Minibinder design against an Actinomycetes ester cyclase

Target, the ester cyclase (possibly a single domain of it): MPDASITIEDSVEQGDTIWVRLRVQGTATGPFFGPPSGRRIDITLIDIARVVDGRIAEHWGVPDRFAILAQTGVLDHPNTSTE

Starting design, an 88-residue minibinder: GVIFRLIIEIPRGGRRTVITVTVTMPRYLVEEEEEEEEDEEEVEEEIDFRLGGARVRIRMRIPRSAASPRVLILLILAAISLAYLALQ

A model of the two together, with the target as the first chain:
Amino acid sequence: MPDASITIEDSVEQGDTIWVRLRVQGTATGPFFGPPSGRRIDITLIDIARVVDGRIAEHWGVPDRFAILAQTGVLDHPNTSTE
Amino acid sequence: GVIFRLIIEIPRGGRRTVITVTVTMPRYLVEEEEEEEEDEEEVEEEIDFRLGGARVRIRMRIPRSAASPRVLILLILAAISLAYLALQ
Repeated sequence: MPDASITIEDSVEQGDTIWVRLRVQGTATGPFFGPPSGRRIDITLIDIARVVDGRIAEHWGVPDRFAILAQTGVLDHPNTSTE
Repeated sequence: GVIFRLIIEIPRGGRRTVITVTVTMPRYLVEEEEEEEEDEEEVEEEIDFRLGGARVRIRMRIPRSAASPRVLILLILAAISLAYLALQ
């Protein structure tokens, strides 16, 4: 059972749009953060939503994908695929 | 900060991924609905939607004093973002 921790670091509203800076922490055991590596993940995610009539009408998410790759070790092991 | 717990369910090829999420929010983002608390403990919210081609279910139990529209939107956004990562 994966455990995830999200910290809402800040939030800004402009018009009908809300911007949120999230800190996402967890262990890379799948199904997310790529193949299960057992490594800890601590990244930033920017989430943007347009709210209409109390509902989220549009959503844009921008995860720090480079940090994910770096923290899971994908970038550090050029021969990781030497099966 | 103020702590909320959410459950995200994502069906995948005969399996169901269940993610238990702890969301921590700075107190200044939680509207001050203090003393408006009732003995009713929690409000249950459940949202079903599709993200890409997958079905996603978010369930949460939130103290009534903290269940403002702003807080609910923030929690839903956090859950959607995590579900999005899970579907990558």

The site combined an exposed strand edge with a mostly hydrophobic surface beside it. The binder's second strand paired with the backbone of target A4, I6 and I8, while its helix lay across target I18, V20, L45, D47, A49 and I56 and ended near target F32 and F33. All structures and binding outcomes here were predicted, not measured. Mutations were made in the binder, and each trial was compared with the best design so far, called the current lead.

Trial 1 made V23P/L82F. Computationally, this binder bound far less favorably than the starting design, which remained the lead. V23 had rested against target I6 and I8, whereas proline only grazed I8. The pairing slid along the target strand, with T22 trading target A4 for I8. In the helix, F82 kept leucine's contacts and added target M1. Proline lacks a backbone NH and fits strands poorly, making it the likelier cause, though it was not tested alone.

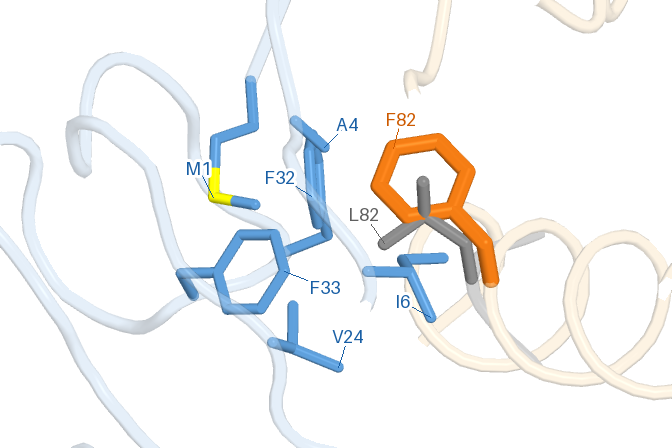
L82F among target M1, A4, I6, F32 and F33, with the old side chain gray, the new one orange and target residues blue. Here and below, any dashes link polar atoms that lie close in one sampled model; the text follows the consensus of the predictions, so the two can differ.

Note on trial 2, F49Y: predicted binding went up. F49, in the third strand, had made no lasting contact with the target, but tyrosine settled against target I56. The added hydroxyl may have helped hold the ring at the rim of the interface. F49Y was carried forward.

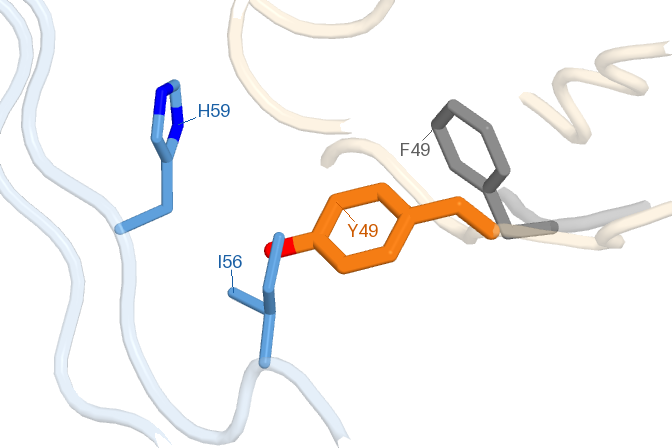
F49Y beside target I56 and H59.

In trial 3, R12Q/V21I/I76E/Q88L was engineered into the current lead and loosened predicted binding. Shortening R12, in the first strand, left little contact with target P31, and L88, at the C-terminus, could not keep glutamine's hydrogen bond to target R65. I21 moved from target I6 to A4, while E76 put a charge against hydrophobic target I56. Any of these could have contributed, and none was kept.

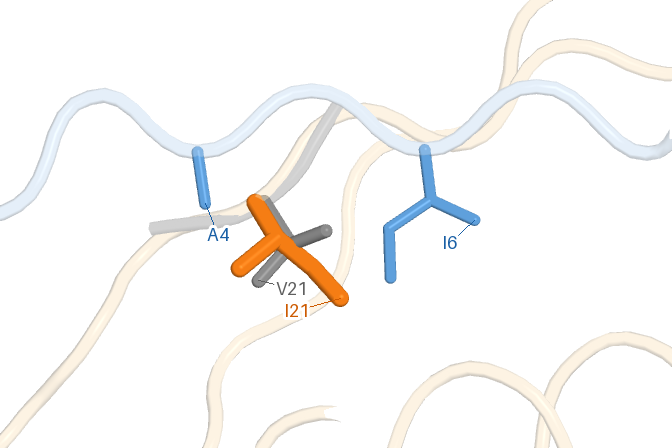
V21I beside target A4 and I6.

Trial 4 made M25I/I80V. The modelled binder bound comparably to the current lead and was not adopted. I25, at the end of the pairing strand, still lay against target I8, and V80, in the helix, still met target H59. Both positions apparently tolerated a modest change in hydrophobic shape.

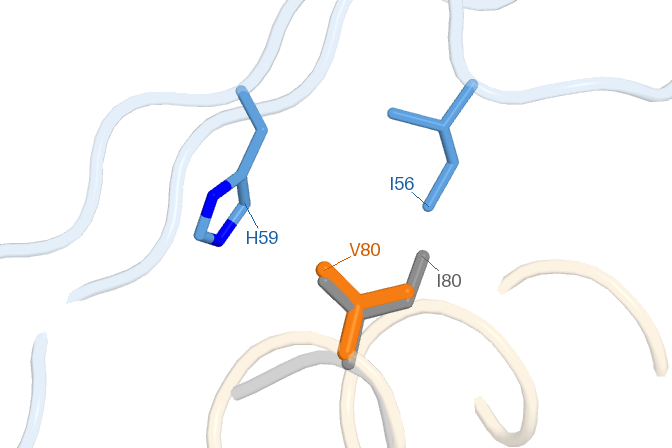
I80V near target I56 and H59.

Note on trial 5, Y28H: predicted binding stayed put. Y28, in the loop after the pairing strand, had hydrogen-bonded to target D10, and histidine made no persistent contact. That bond probably contributed little, as is common where water competes for the same groups. The lead was unchanged.

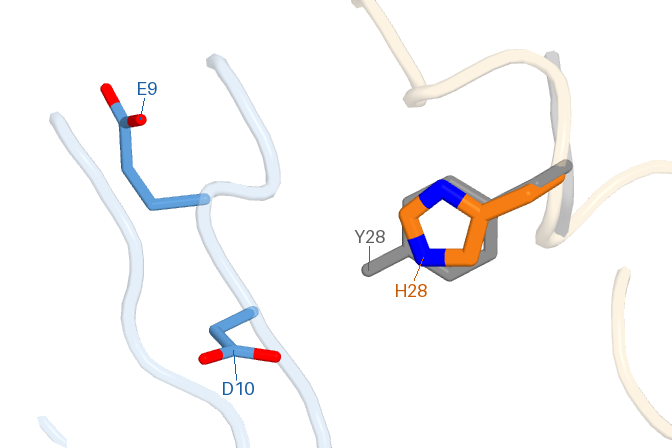
Y28H near target E9 and D10.

In trial 6, I19Y/L29H/L77H/I80H was predicted to loosen binding to the target. Y19 extended from target F32 to M1 and P2, loop residue 29 remained marginal, and H80 still met target H59. In mid-helix, H77 hydrogen-bonded to target D47 and reached I18 and V20 but lost I56. Burying a polar ring among these largely hydrophobic residues may have cost more than the bond repaid, although the other mutations could share the blame. The set was dropped.

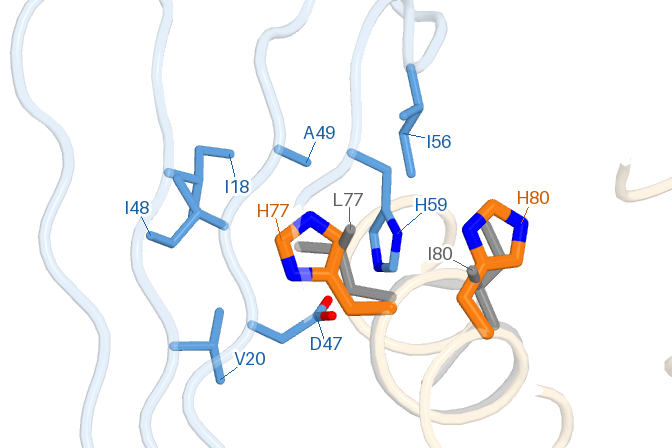
L77H/I80H with target I18, V20, D47, A49, I56 and H59.

Trial 7 made R12D/V18I/T20H/L77Y. Computationally, it bound unfavorably compared with the current lead and was set aside. D12 lost target P31, I18 brushed target P2 instead of resting on M1, and H20 kept the strand pairing. Y77 reached deeper than leucine, hydrogen-bonding to the target backbone around I18 and D47, while L74 and S81 lost neighboring contacts. Crowding by the ring and the loss of R12 were both plausible causes.

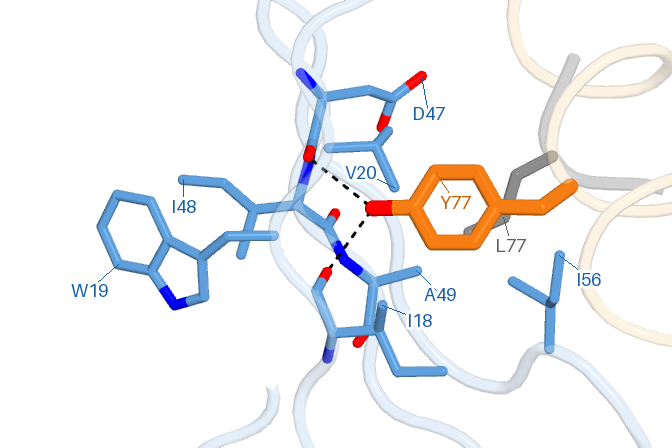
L77Y among target I18, V20, D47, I48, A49 and I56.

Note on trial 8, L74M/L85Q: computed binding held about level. M74 kept target I8 but lost I18. Near the end of the helix, Q85 kept target P63 and exchanged L45 for F33. Neither position seemed to require leucine, perhaps because flexible side chains could still cover part of the same surface. The lead stayed as it was.

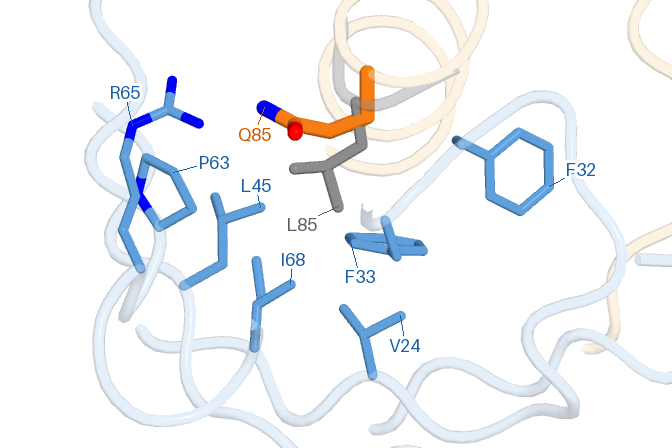
L85Q near target F33, L45, P63 and R65.

In trial 9, R12E/R70M/I80T/Y84L weakened modelled binding. E12 lost target P31, and M70, early in the helix, replaced a salt bridge to target E13 with nonpolar contact against E13 and I18. T80 and L84 only skimmed target H59, and the tyrosine's contact with target P63 was gone. Losing both arginines and shrinking the helix face may have added up, and the set was discarded.

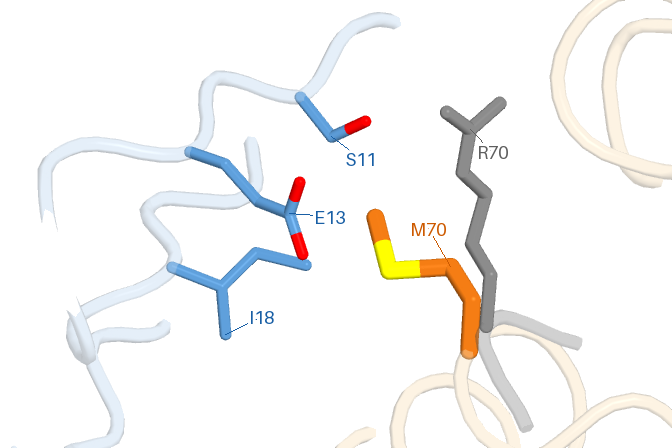
R70M beside target S11, E13 and I18.

Trial 10 made D48E/L77I. This binder was predicted to bind more favorably than the current lead. I77 retained leucine's contacts with target D47, A49 and I56 and added I18 and V20. E48, in the third strand, came just within reach of target R55, which aspartate had not engaged. A compact, branched hydrophobe probably suited the surface under position 77, though the glutamate may also have helped. Both mutations were carried forward.

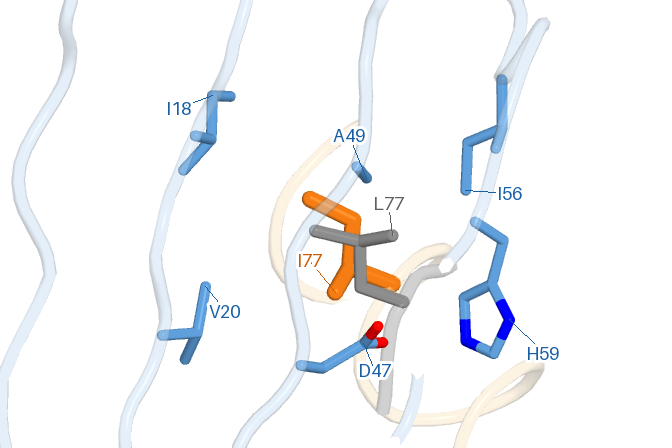
L77I among target I18, V20, D47, A49 and I56.

Note on trial 11, L74I/A78K: predicted binding went down sharply. I74 made firmer contact with target I8 and V20 than leucine had. K78 still faced target I6, but put a long, charged side chain where a methyl group had fitted. T20 lost its backbone bonds to target P2 and A4, suggesting that the lysine disturbed the adjacent strand pairing. The mutations were not separated, and neither was kept.

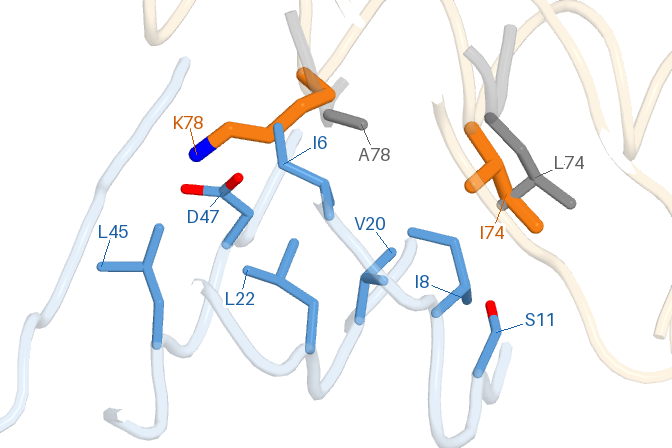
L74I/A78K near target I6, I8, V20, L22 and L45.

In trial 12, L29F/L74K roughly preserved predicted binding. F29 lay against target I8, D10 and S11, where leucine had made only glancing contact, but P26 and Y28 lost their target contacts. K74 left the hydrophobic patch for a salt bridge with target E13. Position 74 thus seemed close enough to the rim for a charge to find a partner. The lead was retained.

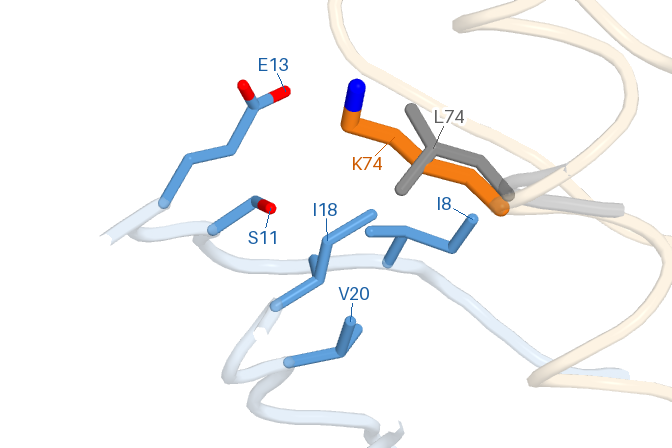
L74K with target I8, S11, E13, I18 and V20.

Trial 13 made Y84K. Computationally, it bound on a par with the current lead and was not taken forward. Tyrosine had leaned on target H59, and lysine kept that contact while hydrogen-bonding to the histidine's side chain and backbone. Contacts lost at I76 and L82, elsewhere on the helix, may have offset the new bonds.

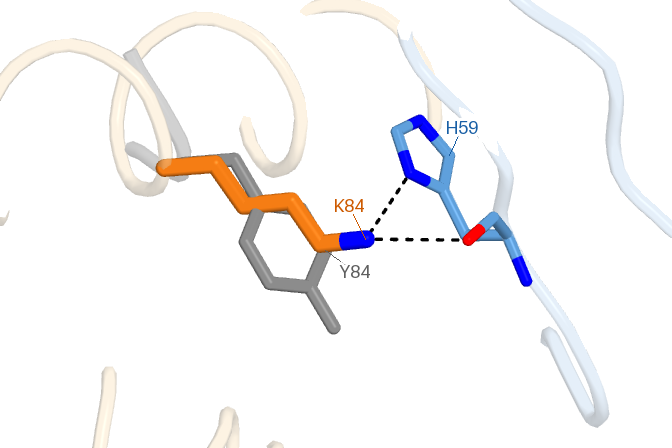
Y84K beside target H59.

Note on trial 14, Y28R: predicted binding was essentially unchanged. Arginine replaced tyrosine's hydrogen bond to target D10 with a salt bridge and also bonded to the backbone of target E9, while P26 lost target I8. The charge suited this acidic edge, but as with histidine, position 28 seemed to have little influence alone. The lead did not change.

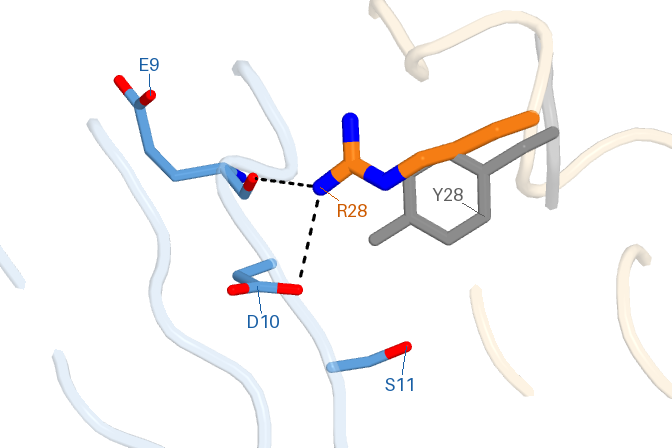
Y28R beside target E9, D10 and S11.

In trial 15, T17R/Y28R/S81G/A86L tightened predicted binding. R17 came lightly against target P31 and F32, and R28 again paired with target D10. G81 gave up serine's contact with target L45 but hydrogen-bonded to target D47 through its backbone, perhaps letting the helix sit closer. L86 covered both target F32 and F33, where alanine had reached only F32, and I19 and T20 gained contacts with target D3. Since Y28R alone had been neutral, the gain probably involved the other mutations. All four were carried forward.

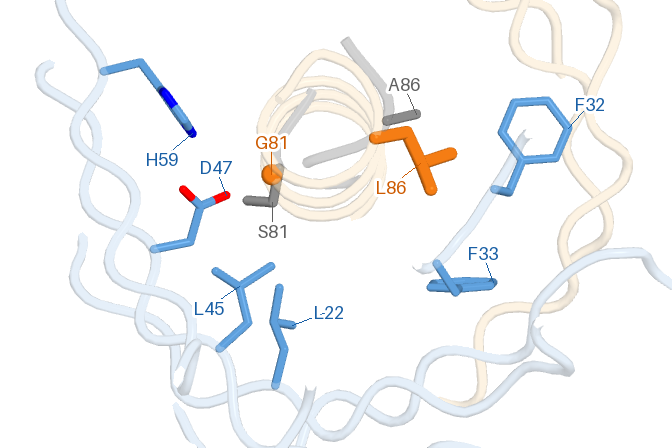
S81G/A86L near target F32, F33, L45 and D47.

Trial 16 made I10V/R12Q/V18P/R28Q. The modelled binder bound less favorably than the current lead and was not kept. Q12 still met target F32 but lost arginine's contact and backbone hydrogen bond with target P31. V10, P18 and Q28 all fell out of contact, and I19 and T20 lost interactions with target D3. Proline may have disturbed the start of the pairing strand, and the shorter residue 12 may have added to the loss.

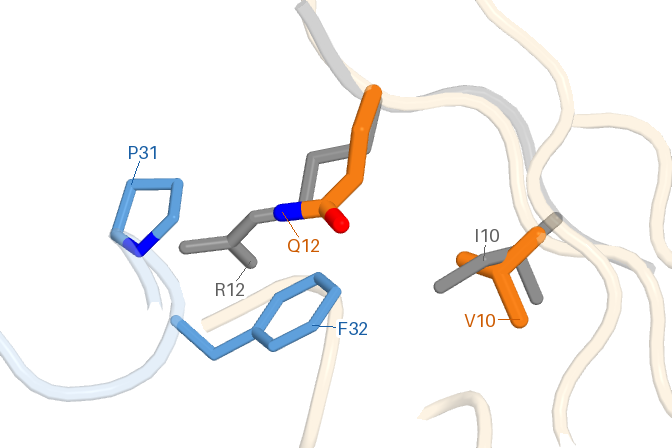
R12Q/I10V near target P31 and F32.

The best design overall came from trial 15. It carried T17R/Y28R/D48E/F49Y/L77I/S81G/A86L and was predicted to bind far better than the start, with a confidently modelled interface.

Final design: GVIFRLIIEIPRGGRRRVITVTVTMPRRLVEEEEEEEEDEEEVEEEIEYRLGGARVRIRMRIPRSAASPRVLILLIIAAIGLAYLLLQ

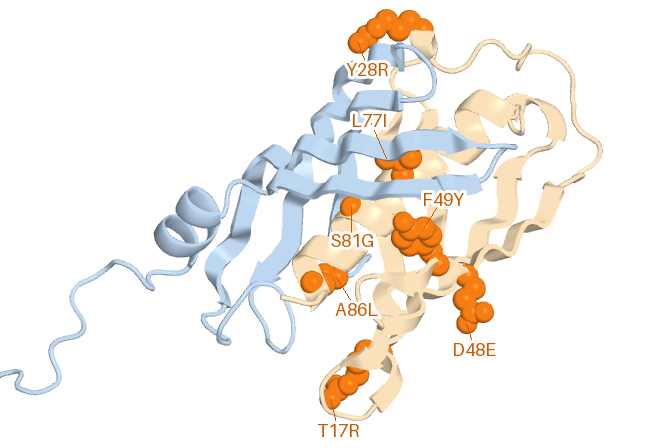
The final complex, with the target pale blue, the binder pale orange and the side chains that differ from the start shown as orange spheres.

The predictions favored an unbroken binder strand, with T20, T22 and T24 pairing along target D3 to I8 and with V21, V23 and M25 covering target I6 and I8. On the helix, they favored isoleucine at 77 between target I18 and I56, small residues at 78 and 81 over target I6 and D47, and leucines at 82 and 86 against target F32 and F33. Tyrosine at 49, beside target I56, was the only gain traced to a single mutation. At the rim, they favored keeping R12 by target P31 and R70 by target E13. Every variant lacking either arginine fared worse, though always alongside other changes.

Binder positions 28, 74, 84 and 85 accepted some polar or charged replacements, but extra hydrogen bonds at 28 or 84 did not by themselves improve predicted binding. On the evidence of combined mutations, the predictions favored avoiding proline in the pairing strand, polar rings at 77 and a long, charged side chain at 78.